The surface covered by this nanobody lies on ribonuclease P protein component 2 from a Candidatus Aenigmatarchaeota archaeon. It is mostly helical, with an adjoining loop and a little strand, and it mixes hydrophobic side chains with polar and charged ones. All structures and binding outcomes here were computed, not measured.

Target sequence: MREKKRYIVFRIHSEQPVPYHSLKSAIIDSLLEFLGENDFAKAKPRLIKNLCNGKEGFLQTSPKWVDPCKFALALVHQVADQKIIIQTIKVAGTIKSGKLALIANKKFP

Starting nanobody: QVQLVESGGGLVQAGGSLRLSCAASGYTSDIAYDGWFRQAPGKEREGVAAMSRGGGNILYADSVKGRFTISRDKGKNTVYLQMDSLKPEDTATYYCAAIRSSSSSGGKFHWGQGTQVTVSS

Co-folded model of the target and the binder:
Amino acid sequence: MREKKRYIVFRIHSEQPVPYHSLKSAIIDSLLEFLGENDFAKAKPRLIKNLCNGKEGFLQTSPKWVDPCKFALALVHQVADQKIIIQTIKVAGTIKSGKLALIANKKFP
Amino acid sequence: QVQLVESGGGLVQAGGSLRLSCAASGYTSDIAYDGWFRQAPGKEREGVAAMSRGGGNILYADSVKGRFTISRDKGKNTVYLQMDSLKPEDTATYYCAAIRSSSSSGGKFHWGQGTQVTVSS
Repeated sequence: MREKKRYIVFRIHSEQPVPYHSLKSAIIDSLLEFLGENDFAKAKPRLIKNLCNGKEGFLQTSPKWVDPCKFALALVHQVADQKIIIQTIKVAGTIKSGKLALIANKKFP
Repeated sequence: QVQLVESGGGLVQAGGSLRLSCAASGYTSDIAYDGWFRQAPGKEREGVAAMSRGGGNILYADSVKGRFTISRDKGKNTVYLQMDSLKPEDTATYYCAAIRSSSSSGGKFHWGQGTQVTVSS
């Protein structure tokens, strides 16, 4: 069976952890501005709330929409009055693979 | 008040090169990135390249990495897209964009009017 979902796994570089609702609002606004309402409805992008911890997150979409979503994420520059950088770590076919990528890319001792 | 005017598009054979230019004016202090986007007929708009205003963060779509280069002159009023090793799949209308931080009022993107790039086999 062909895989229909992709997970854009990302890290947030910021001074303080980013609150989920502020992050979601900023990301959805960027996606709506970039895609427009019709394409947004087709892409059905979804932040996975329980995998967003203020420093990392997962955005679910379909393979066709991965590149537009990656760009929209990367272009979020400020949330909750602090500057941020959203860095894509991996585009994964499963949540398990995405979690492994976050562990493998951890820079802290 | 942000004004963006693209130029440099045209017809080119596969394997060829083009350089797009974007003359920009009227930037506000909340513009965070300059970017290039493209849209082929019947397809969704897609990001091609973007560069932060300070130049320290540069983004490329996977489909153009190694072939396209975004740059800016030192006056920061002209943004370029150097397109090498062009393929028929690169045929699209190319748009320059000025991109605000996500917390800005008035929308995130300012778009130019576009310049056509057609790559023949």

Numbering runs sequentially along each chain, not by an antibody scheme. The starting nanobody, which could not be placed reliably on the target, was the first incumbent, meaning the best design so far and the parent of the next.

## Design 1

A50E + R100H + S102N was predicted to bind worse than the start and was dropped. It put an acid in CDR2, removed an arginine from CDR3 and enlarged a nearby serine. Neither molecule had a dependable pose, so contacts could not explain the difference.

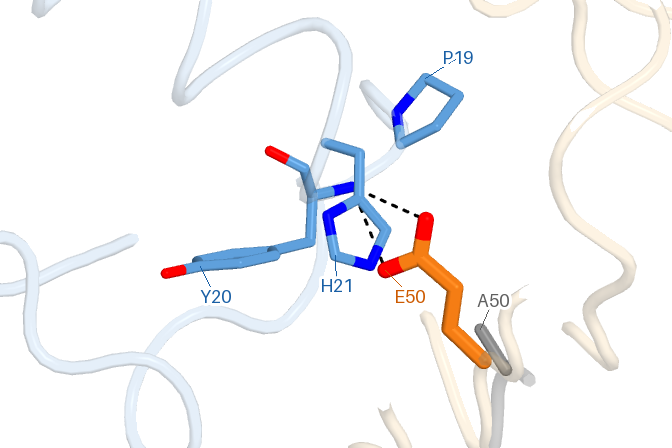
A50E near target P19, Y20 and H21, with the old binder laid onto the new pose, the old side chain gray, the new one orange and target residues blue. Dashes in these pictures mark polar contacts in a single prediction; only those that persist from model to model count as bonds in the text.

## Design 2

Y33W + N57R + G107L far outperformed the start in silico and became the incumbent. A defined interface appeared. In CDR1, W33 lay against target L75 and hydrogen-bonded to its backbone. In CDR2, R57 bonded to the backbone of target A74 and rested on I85. In CDR3, L107 nestled against target S30, L75 and V76, its backbone bonding to S30.

The larger nonpolar side chains plausibly covered the hydrophobic patch around target L75 better than tyrosine and glycine could, though no mutation could be credited individually.

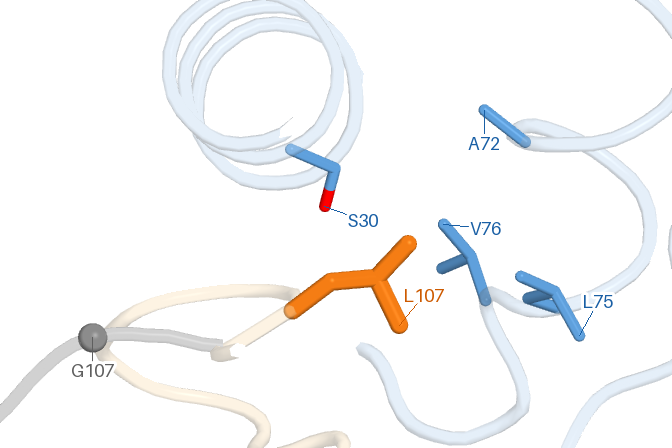
G107L among target S30, A72, L75 and V76, with the old binder superposed on the new pose.

## Design 3

S102R + S105G, both in CDR3, was predicted to bind better and was carried forward. Where S102 had only grazed target Q78, R102 bonded to it through the main chain. S105 had brushed target D29, whereas G105 lay lightly against A26, S30, V76 and Q78. Binder S101 exchanged its bond to the backbone of target H77 for one to the side chain, and binder S103 lost its bonds to target Q78 and D81. Glycine's flexibility may have let the loop resettle.

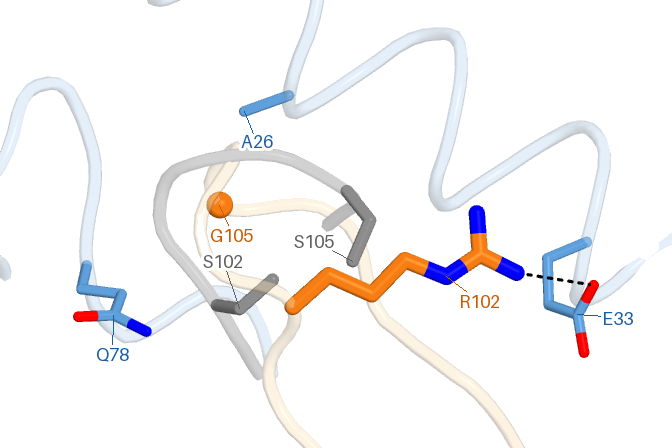
S105G and S102R with target A26, E33 and Q78, the old binder overlaid on the new pose.

## Design 4

L59F + S104I underperformed the incumbent by a wide margin in silico, and the defined pose disappeared. In CDR2, L59 had fitted against target F71, A74 and L75, where a rigid ring may have been too bulky. S104 had only skimmed target A26, but a branched replacement could also have disturbed CDR3.

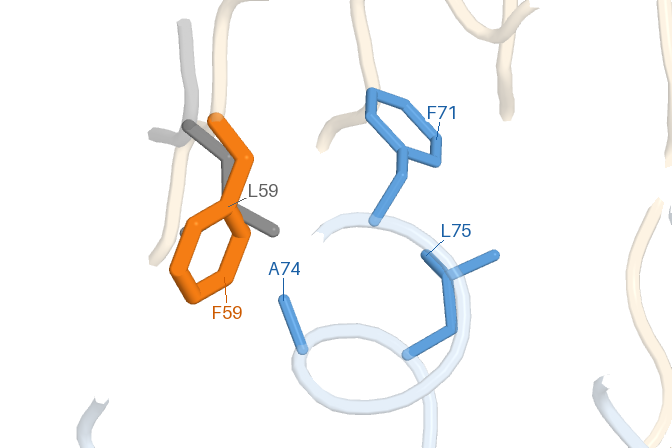
L59F beside target F71, A74 and L75.

## Design 5

With T28S + W33Y + R102S + L107P, predicted binding was far worse. No reliable placement remained. T28 had made no lasting contact, but W33 and L107 had both covered target L75, and R102 had bonded to target Q78. Proline restricts the backbone and lacks an amide hydrogen, so it probably suited the site beside target S30 poorly.

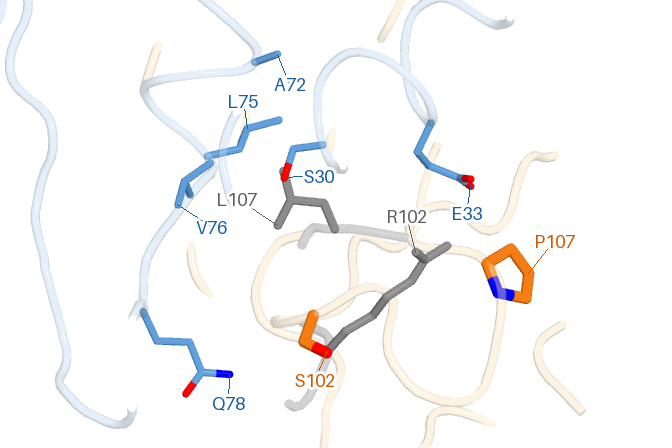
L107P and R102S overlaid on the earlier pose, near target S30, L75, V76 and Q78.

## Design 6

S104V + F109R was also predicted to bind much worse. In CDR3, F109 had contacted target E33, F34 and L75, with a backbone hydrogen bond to E33, while the variant had no settled pose. Arginine might look attractive near a glutamate, but it probably brought charge into a largely hydrophobic contact. The valine's share could not be separated.

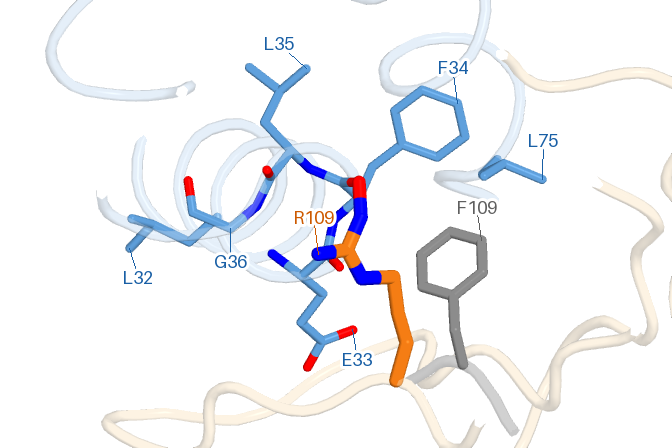
F109R with target E33, F34 and L75.

## Design 7

A50L + L59I + G105S + F109G heavily underperformed in silico and could not be positioned with confidence. Binder A50 and L59 had both touched target F71, so enlarging one and reshaping the other may have spoiled that fit. F109G also deleted the ring that had met target F34 and L75, and G105S undid an earlier mutation.

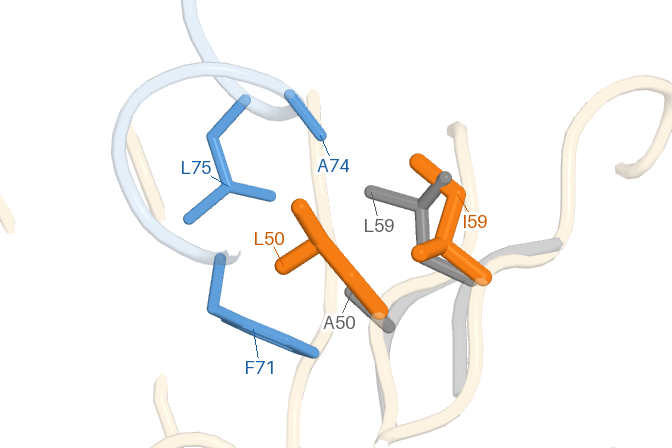
L59I and A50L superposed on the earlier pose, against target F71, A74 and L75.

## Design 8

S101A + G105N + G106E gave a nanobody predicted to bind far worse, with no trustworthy pose. Alanine removed the hydroxyl from S101, which had hydrogen-bonded to target H77. Both glycines had lain close to target A26 and S30, where added side chains may have crowded the helix or restricted the CDR3 turn.

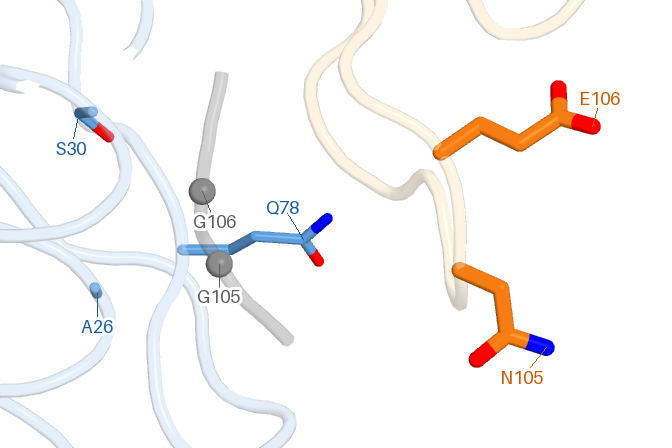
G105N and G106E laid onto the earlier pose, near target A26, S30 and Q78.

## Design 9

In silico, W33Y + R57N + S101I + G105S fell far short of the incumbent. Its placement became uncertain. Three positions had reverted to their starting residues, including the tryptophan on target L75 and the arginine that by now only grazed target A74 and I85. Isoleucine, meanwhile, offered no side-chain hydrogen bond to target H77.

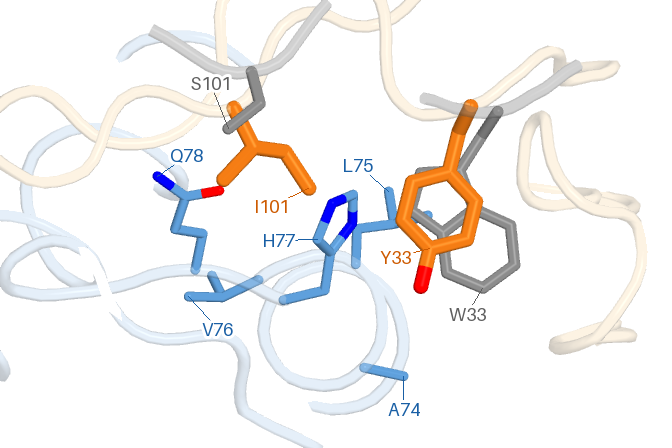
W33Y and S101I along target A74 to Q78.

## Design 10

A32L + G106P + L107F was predicted to bind much worse and yielded no clear pose. In CDR1, A32 had sat against target H77, while G106 had skirted the target helix at A26 and S30, and L107 had met S30, L75 and V76. Extra bulk, a stiffer loop or both could have been responsible.

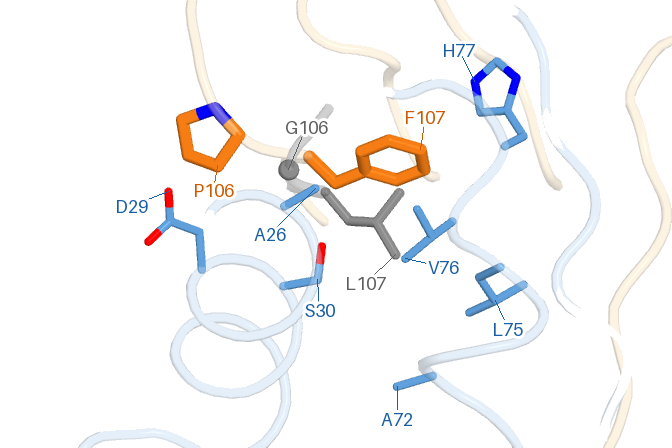
L107F and G106P on the earlier pose, with target A26, S30, L75 and V76.

## Design 11

A32L + S101T + G105N + L107F likewise underperformed badly in silico, leaving no dependable interface. Threonine kept a hydroxyl but added a methyl where S101 had met target H77. Since A32 had touched that same histidine and every mutation enlarged a residue, crowding was a reasonable guess.

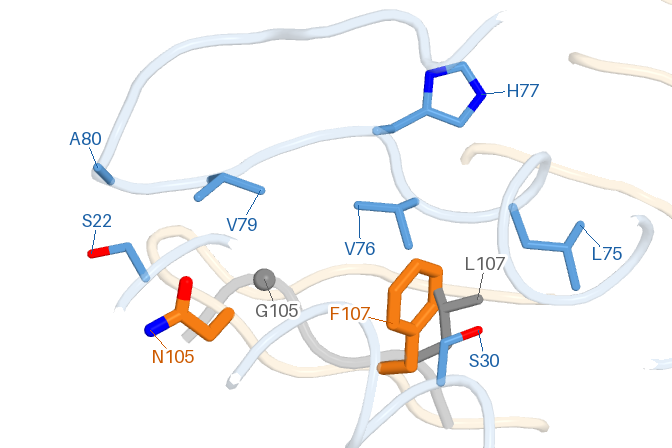
L107F and G105N with target S22, S30, L75 and V76.

## Design 12

For R57D + G105S + L107F, the prediction was far worse binding, without a credible pose. Aspartate shortened the side chain and reversed the charge that had lightly reached target A74 and I85. Phenylalanine again replaced the leucine on target L75 and V76, so the charge reversal could not be singled out.

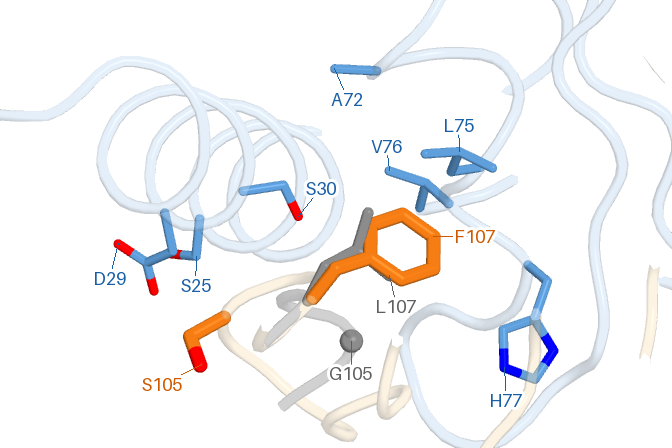
L107F and G105S overlaid on the earlier pose, near target D29, S30, L75 and V76.

## Design 13

L59V + S104K + L107W greatly underperformed the incumbent in silico, and its binding mode was unresolved. Both leucines had touched target L75. Valine may have been too short to keep that contact and tryptophan too large to fit, while lysine added length and charge near target A26.

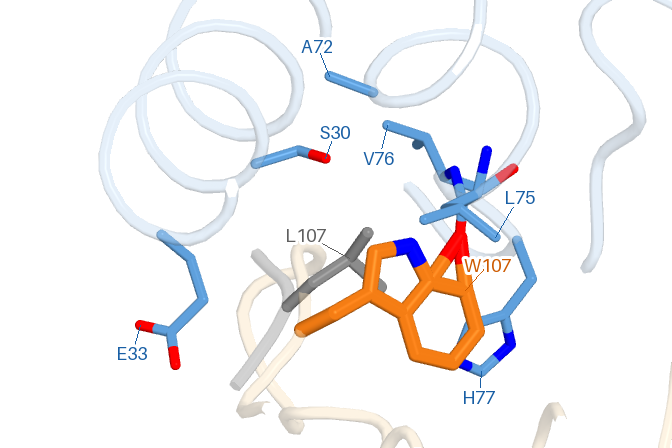
L107W among target S30, E33, L75 and V76.

## Design 14

A50S + R53S + G54D + K108R was predicted to bind better and became the incumbent. S50 rested on target F71 as alanine had, and R108 brushed target E33 as lysine had. Binder positions 53 and 54 made no persistent contact before or after. CDR2 became more negative, but the contacts did not explain the gain.

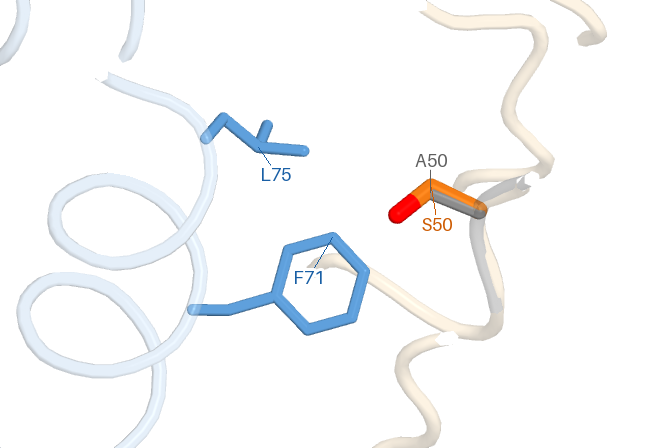
A50S beside target F71 and L75.

## Design 15

G105N + L107F was predicted to bind far worse than the new incumbent. This time a pose survived to show the changes. F107 still lay against target S30, L75 and V76 but lacked the backbone bond to S30, and N105 only skimmed target S22, A26 and Q78.

Farther away, binder L59 lost contact with target F71, binder S101 lost its bond to target H77, and framework W111 came off target F34. This suggested that added bulk in CDR3 had shifted the nanobody across the wider interface.

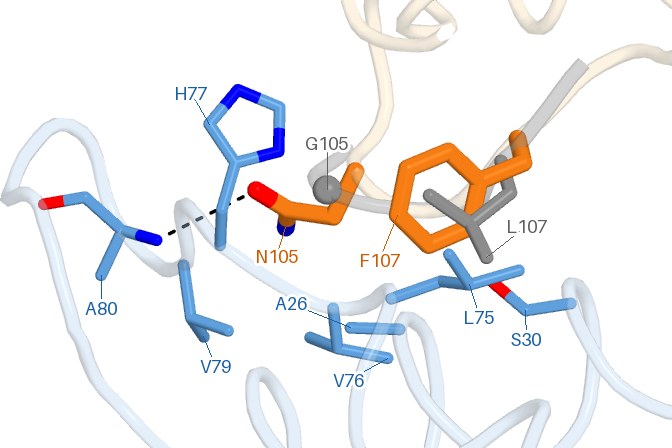
L107F and G105N with target A26, S30, L75 and V76.

## Design 16

R102N + G105S underperformed sharply in silico and lost the defined pose. R102 had by then only grazed target Q78, and G105's contacts were also light, so they hardly accounted for the size of the drop. Loop shape may have mattered, although design 2 had held a pose with serine at 105.

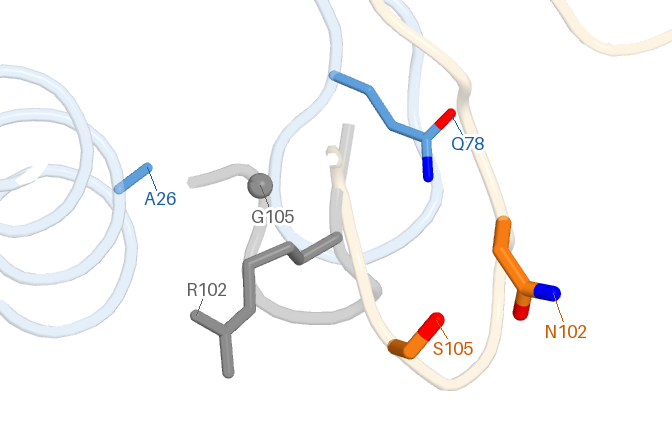
G105S and R102N superposed on the earlier pose, near target A26 and Q78.

## Design 17

R57T + L59P + S101P + L107N was predicted to bind much worse, with no reliable placement. R57 had bonded to the backbone of target A74, S101 had bonded to target H77, and both leucines had covered target L75. The prolines may have distorted their segments, and asparagine was probably too polar for the hydrophobic patch.

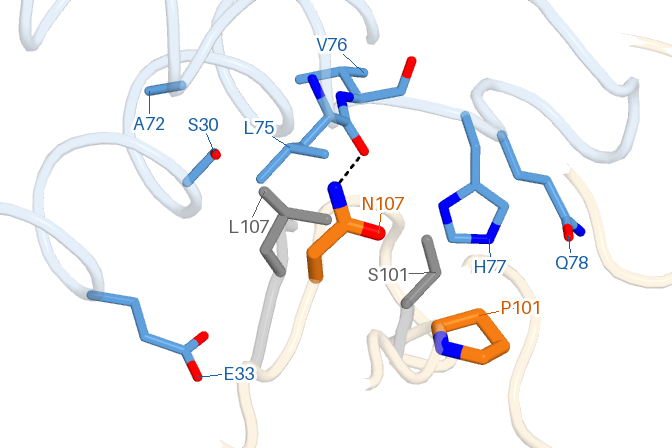
L107N and S101P with target S30, L75, V76 and H77.

## What the target wants

Design 14 was the best overall, with a confidently modelled interface and far better predicted binding than the start. It carried Y33W + A50S + R53S + G54D + N57R + S102R + S105G + G107L + K108R.

Final nanobody: QVQLVESGGGLVQAGGSLRLSCAASGYTSDIAWDGWFRQAPGKEREGVASMSSDGGRILYADSVKGRFTISRDKGKNTVYLQMDSLKPEDTATYYCAAIRSRSSGGLRFHWGQGTQVTVSS

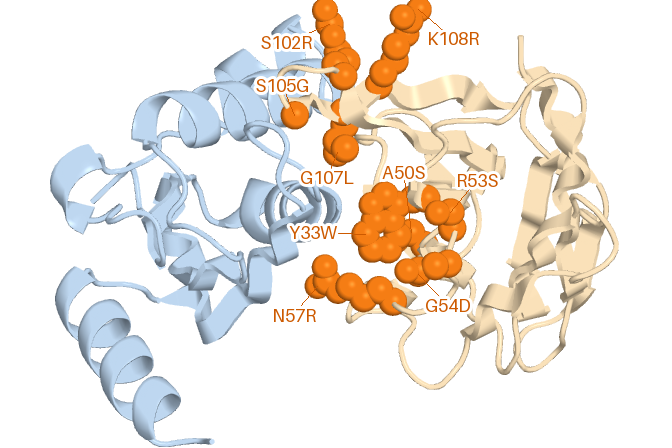
The whole final complex, with the target pale blue, the binder pale orange and side chains that differ from the start as orange spheres.

The predictions favor close hydrophobic cover of target L75 and its neighbours F34, F71 and V76. On the binder, that means tryptophan at 33, leucines at 59 and 107 and phenylalanine at 109, supported by I99, a small residue at 50, and framework F37 and W111.

Around this core they favor polar partners: binder R57 for the backbone of target A74, and binder S101 for target H77, with the small A32 alongside. Framework E44 and D62 formed modelled salt bridges with target K64 and K70, respectively, though neither was varied.

The predictions also favor a small, flexible stretch at binder S104, G105 and G106. They disfavor designs that enlarge those residues, put an aromatic, proline or asparagine at 107, reshape L59, or replace S101 or F109. Because every mutation came with others, these preferences are inferred from combinations.